# Shaping a minibinder to a DUF7662 domain

A tyrosine in a short loop is the landmark of this site on a DUF7662 domain-containing protein from Alphaproteobacteria. Its ring offers a surface for packing, and its hydroxyl a partner for hydrogen bonds.

Target sequence: MSREALMRDAARRGKYAPLYRHLDQMRGDEWATTFRELEQILGFRLPNSARLYRPWWANDVKSGHSQSMAWSMAGWKTGNVDLDAETLEFRRDKR

Starting sequence of the 85-residue binder: MKKVTNKEFDKALKKFIRIQGKISVEEFAERFAKYNPEAAEAYYEVMKEAQSLFGKLEPLSQFFYAEANLSEDFFQLLLRFLLSQ

This is the structural model for those sequences.
Amino acid sequence: MSREALMRDAARRGKYAPLYRHLDQMRGDEWATTFRELEQILGFRLPNSARLYRPWWANDVKSGHSQSMAWSMAGWKTGNVDLDAETLEFRRDKR
Amino acid sequence: MKKVTNKEFDKALKKFIRIQGKISVEEFAERFAKYNPEAAEAYYEVMKEAQSLFGKLEPLSQFFYAEANLSEDFFQLLLRFLLSQ
Repeated sequence: MSREALMRDAARRGKYAPLYRHLDQMRGDEWATTFRELEQILGFRLPNSARLYRPWWANDVKSGHSQSMAWSMAGWKTGNVDLDAETLEFRRDKR
Repeated sequence: MKKVTNKEFDKALKKFIRIQGKISVEEFAERFAKYNPEAAEAYYEVMKEAQSLFGKLEPLSQFFYAEANLSEDFFQLLLRFLLSQ
């Protein structure tokens, strides 16, 4: 099994799988959302690091971030993360 | 278990980065096991999984991975161990 297939399987089975499923079924190329809405989709609170550290939202899948795996393997990237407002955008990766 | 404060959380993260810059995951887990053997075992298994999937991770990424993959109780024990260092 390729490394990419392993990473996709990990995203589907991991803690952030509900986010993976939500993004995978979405239509359109952009989704503006809030941390609260993400928590409703996930069924649990975001970890402290998500609210404290912008790097938590980084899109680099090679960094081993479970959350990044979920949105990246679904074909999406984060952007315009605002830790004070607790808002962000997802944009579809056009590859 | 009582959650650490945001100030303590940041302090623990800084200690984690410093320590993991100097010692291996295996050596860290051995030290953590002296503090709490069950939490250390869980931590080590989580970090081995991360290594299998991603290879060597930077300390910040190791911390985020542990936060995502340990139980809340075991992660709080990790934070308290770090604060004791």

All structures and binding outcomes here are computed, and none has been measured. Each variant is compared with the working design, the best so far, and substitutions are kept only where stated.

## The polar edge and the aromatic patch

The first variant changes D to I at position 10, S to L at 61 and E to L at 67. Predicted affinity falls sharply, and no reliable pose emerges. Originally, binder D10 hydrogen-bonds to that tyrosine, target Y53, binder S61 to target S63 and H65, and binder E67 to target N48 and S49. Hydrocarbon side chains cannot make such bonds, a likely cause.

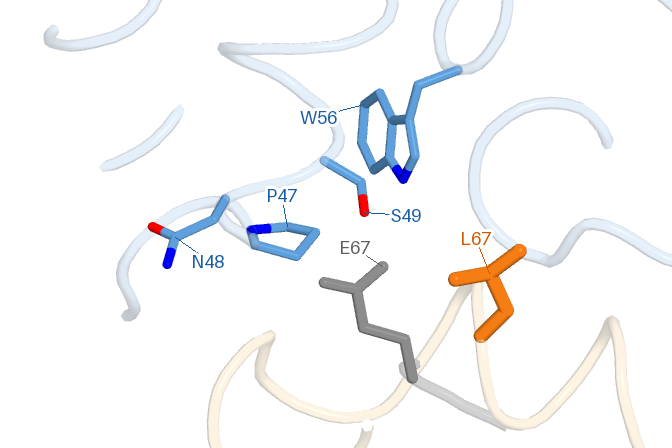
E to L at binder position 67 beside target P47, N48 and S49, with the old side chain gray, the new one orange and target residues blue. In every panel, a dashed line is a polar contact in that particular model; some don't hold up in repeat predictions, and the text doesn't count them.

With F to D at position 54 and F to M at 64, predicted affinity trails the working design's by far, and the pose is uncertain. Binder F54 had packed against target M7, G64 and M69, and binder F64 against target S49, Y53, W56 and H65. Both surfaces plausibly suit a broad, nonpolar ring.

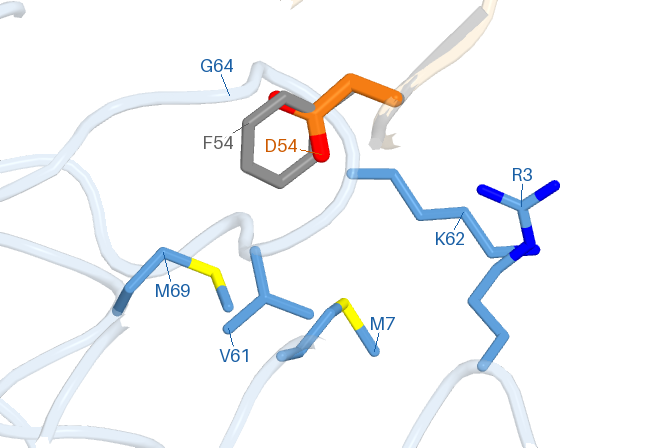
F to D at position 54 near target M7, G64 and M69, with the variant laid onto the earlier design's pose.

The variant with L to I at position 53, F to L at 54 and Y to N at 65 is predicted to be a weaker binder. Position 53 remains peripheral. Binder L54 loses target M7 but gains a backbone hydrogen bond to target R3, and binder N65 bonds to the target's G64 backbone. The new bonds may not repay the loss of the rings.

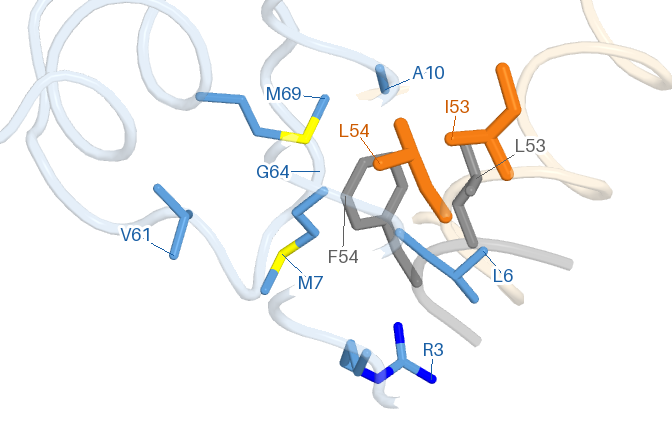
F to L at position 54 and L to I at 53, near target R3, M7 and M69.

Following N to D at position 6 and A to D at 68, computed affinity turns out much higher. Position 6 trades a hydrogen bond to target N48 for a salt bridge with target R51 and packing on L52. Position 68, formerly at the fringe, now packs against target K15 and Y16, forming a salt bridge with the lysine and a hydrogen bond with the tyrosine. Complementary charge is the likely reason, though the two contributions cannot be separated. Both substitutions enter the working design.

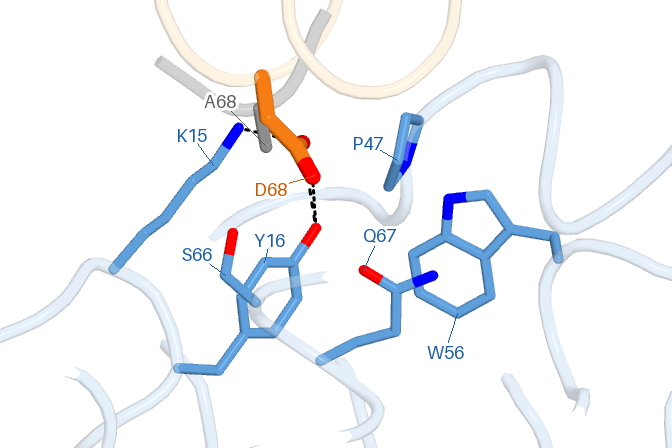
A to D at position 68, beside target K15 and Y16.

When F to L at position 9 is introduced, predicted binding declines steeply. The binder's phenylalanine rests against target N48, L52 and Y53, whereas leucine only grazes them. A flat ring seems to fill this space better than a branched chain.

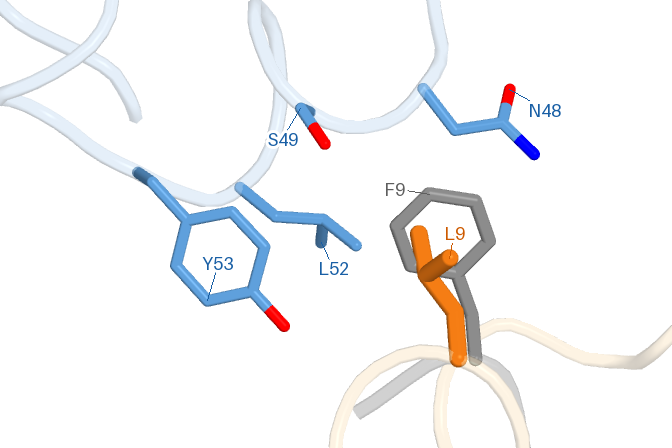
F to L at position 9, facing target N48, L52 and Y53.

Changing D to H at position 6, F to N at 54 and F to V at 64 greatly lowers predicted affinity and leaves no dependable pose. The variant removes the charge paired with target R51 and the rings that covered target M69 and W56. Any of these losses could be responsible.

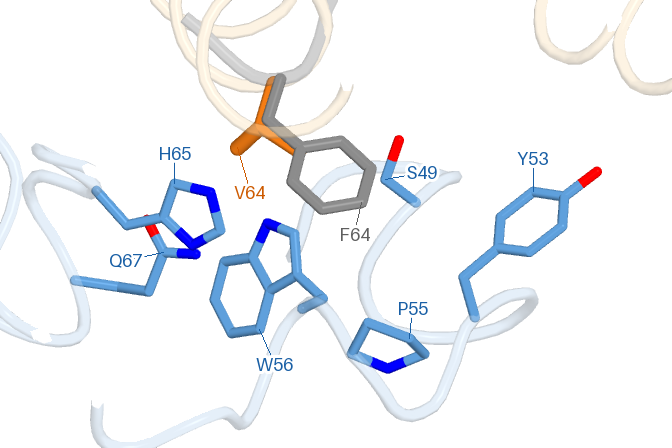
F to V at position 64, near target Y53, W56 and H65.

## Helices 4 and 5 and their surroundings

The predicted affinity conferred by F to S at position 74 exceeds that of the working design. Neither side chain, in the binder's fifth helix, makes steady contact with the target, so contacts do not explain the gain. The serine is carried forward.

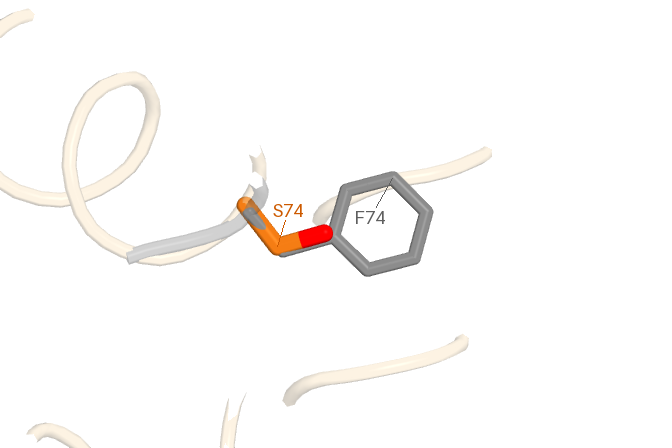
F to S at position 74, with no target residue close enough to draw.

The variant with D to I at position 10, L to F at 13 and E to K at 67 is a far weaker binder in the prediction, with no settled pose. Binder D10 and L13 had both engaged target Y53. At 67, lysine cannot accept hydrogen bonds from the target's N48 and S49 backbone as glutamate can, which may contribute.

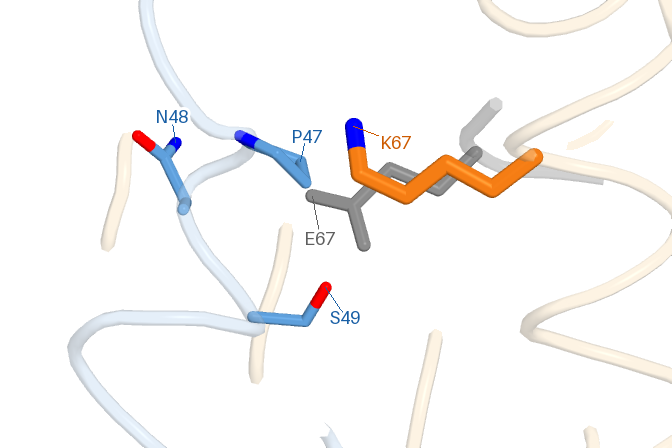
E to K at position 67, beside target P47, N48 and S49.

After F to Y at position 63 and Y to E at 65, modelled affinity is much lower. Position 63 still only brushes target S49. Binder E65 gains hydrogen bonds to target S66, and binder L53 and L57 gain packing, but the salt bridge from binder D6 to target R51 disappears. A local gain may come at a cost across the interface.

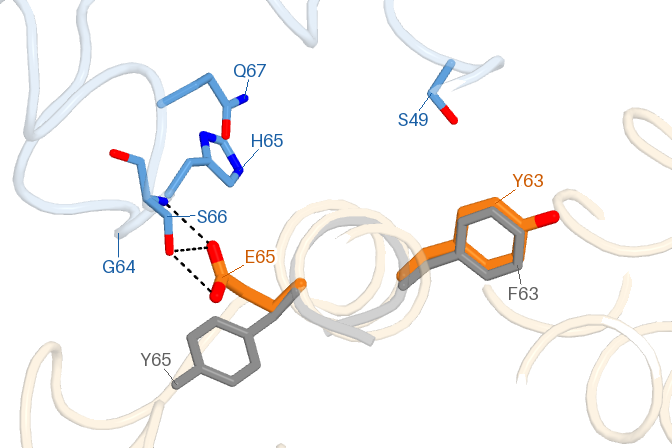
Y to E at position 65 and F to Y at 63, near target S49, G64 and S66.

With E to D at position 67 alone, predicted binding declines sharply. Aspartate keeps the hydrogen bonds to target N48 and S49, but packs on N48 instead of P47, and binder D6 loses its salt bridge to target R51. Being one carbon shorter, it may hold those bonds only by shifting the binder.

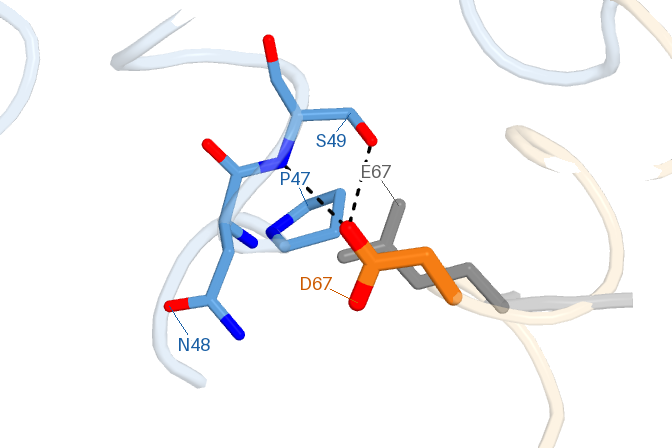
E to D at position 67, beside target P47, N48 and S49.

Combining F to Q at position 54 with E to D at 67 also cuts predicted affinity heavily, and the pose becomes uncertain. Glutamine puts a polar group where the ring met target G64 and M69, but the shorter acid is already costly alone, so glutamine's share is unknown.

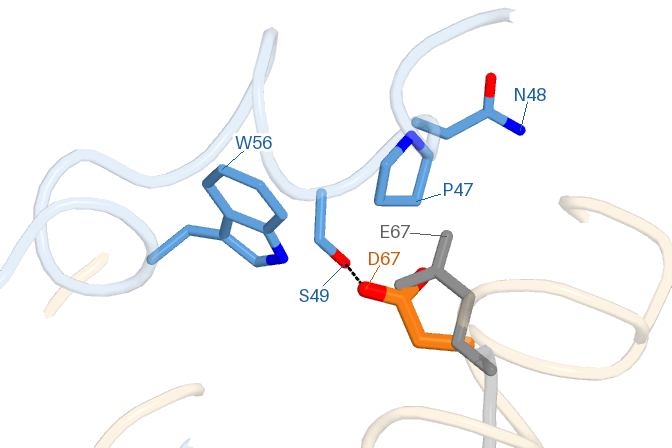
E to D at position 67 in the paired variant, near target P47, N48 and S49.

## Contacts around the rim

The affinity expected from L to F at position 13, F to H at 54 and D to A at 68 falls far short of the working design's. Binder F13 still packs on target Y53, and binder H54 on target G64 and M69. Alanine, however, retains only a backbone hydrogen bond to target K15, losing the salt bridge, the packing and the bond to target Y16. That makes position 68 the likeliest cause.

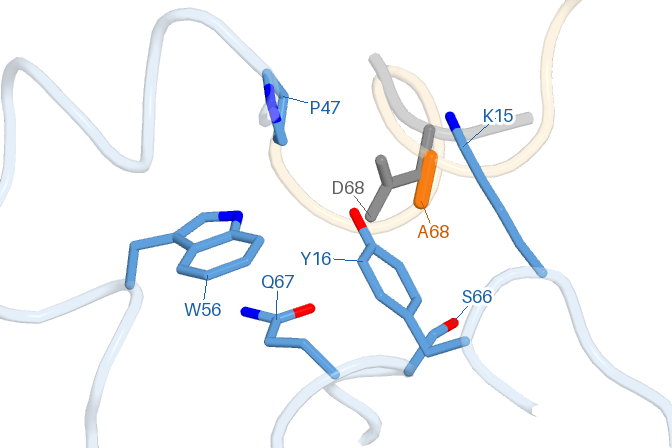
D to A at position 68, beside target K15 and Y16.

The variant with L to R at position 13 and Y to V at 65 is predicted to bind much more weakly. Arginine keeps the packing on target Y53 and adds a hydrogen bond, valine stays marginal near target G64, and binder S61 gains packing on target H65. These contacts do not account for the loss.

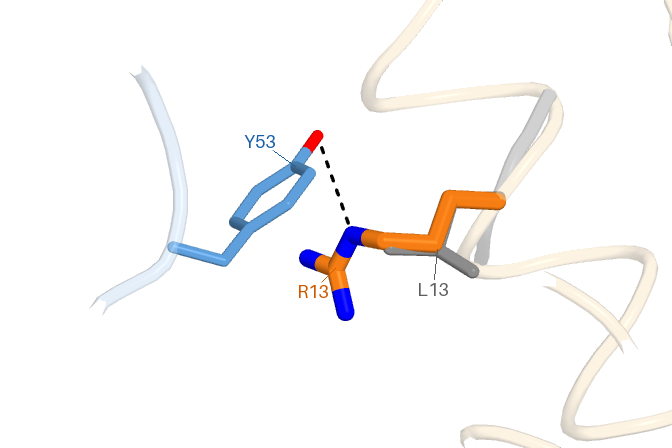
L to R at position 13, against target Y53.

Following F to Y at position 16, L to D at 57 and L to V at 60, computed affinity is far lower, with no trustworthy pose. Binder F16 had no steady target contact, L57 skimmed target S63 and G64, and L60 packed on target P55. Shortening that leucine or charging the loop may unsettle the fit.

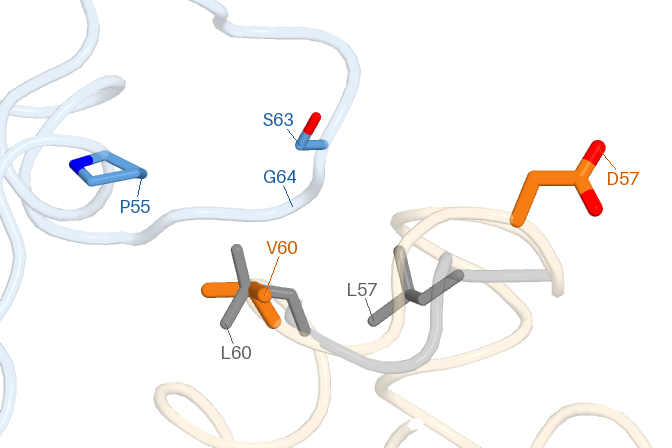
L to D at position 57 and L to V at 60, near target P55, S63 and G64, with the variant laid onto the earlier design's pose.

When L to V at position 57, L to A at 60 and F to Y at 64 are introduced, predicted binding declines. Valine remains peripheral, and alanine no longer reaches target P55. Binder Y64 keeps target S49, W56 and H65 but loses Y53 and P55. Binder E67 gains packing on target N48, apparently too little to offset the thinner nonpolar contact.

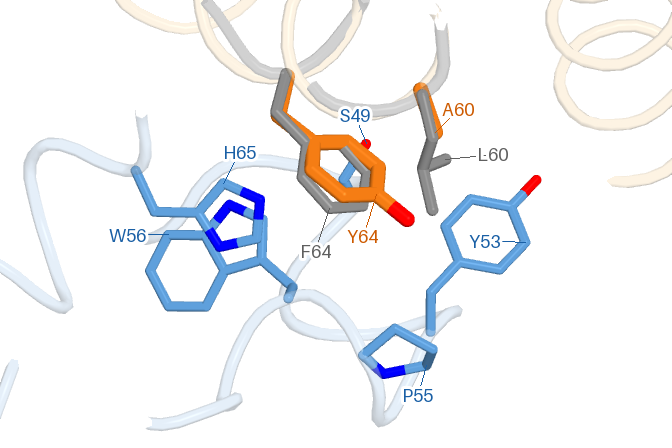
F to Y at position 64 and L to A at 60, near target Y53, P55 and W56.

## The faces of helices 1 and 3

Changing F to H at position 9, A to K at 50 and L to K at 53 raises predicted affinity. Histidine preserves the ring's packing on target N48, L52 and Y53 and adds hydrogen bonds to N48 and S49. Binder K50 reaches target G64, packing against it and bonding to its backbone, while binder K53 packs on target L6. Binder F54 shifts from target G64 to L6. The gain may be shared among the substitutions, and all three are kept.

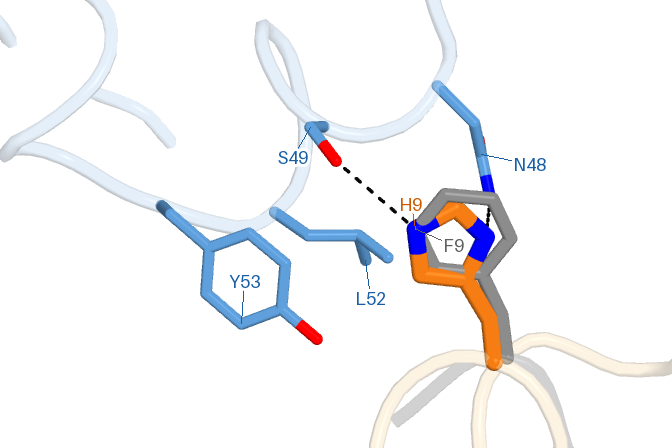
F to H at position 9, facing target N48, S49, L52 and Y53.

With D to N at position 6, K to A at 50 and D to A at 68, predicted affinity trails the working design's by a wide margin. Binder N6 still contacts target N48 and L52, but the salt bridges to target R51 and K15 vanish, as do the contacts with target Y16 and the lysine's hold on target G64. This fits the earlier suggestion that complementary charge matters.

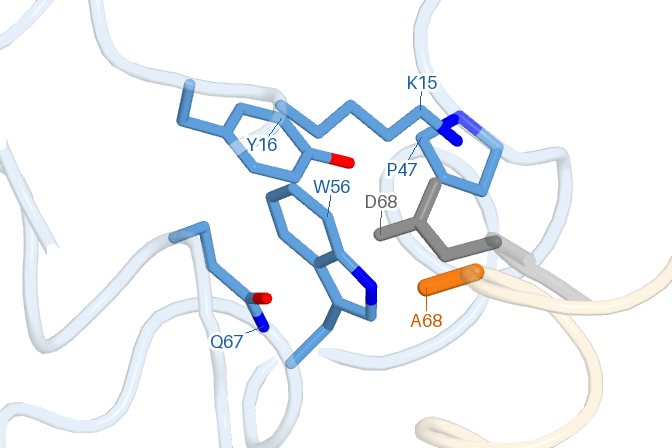
D to A at position 68 in this variant, near target K15 and Y16.

## What the target wants

The best design carries D6, H9, K50, K53, D68 and S74. It has a confidently modelled interface and is predicted to bind far better than the start.

Its sequence: MKKVTDKEHDKALKKFIRIQGKISVEEFAERFAKYNPEAAEAYYEVMKEKQSKFGKLEPLSQFFYAEDNLSEDSFQLLLRFLLSQ

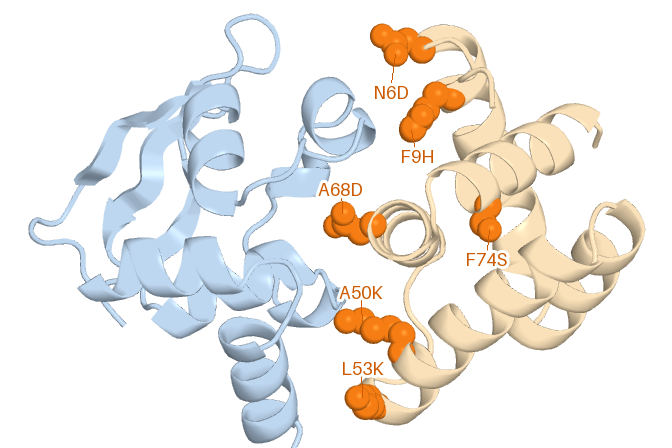
The whole final complex, with the target pale blue, the binder pale orange and side chains that differ from the start as orange spheres.

The predictions favor acids at binder positions 6 and 68, opposite target R51 and K15, and glutamate at 67, long enough to pack on target P47 while bonding to N48 and S49. Position 9 favors a ring, with histidine offering hydrogen bonds as well.

Evidence from combined substitutions supports phenylalanine at 64 against target Y53, P55 and W56, phenylalanine at 54 against target M69, and leucine at 60 against P55. It also supports keeping binder D10 and L13 on target Y53, binder S61 on target H65, and lysines at 50 and 53 reaching target G64 and L6. Serine at 74 helps in the predictions for reasons the interface does not reveal.

The changes to avoid, by these predictions, are neutralizing the acids, shortening the glutamate and replacing the interface rings with aliphatic side chains. An added hydrogen bond is no guarantee of improvement, especially when packing or a salt bridge is lost elsewhere.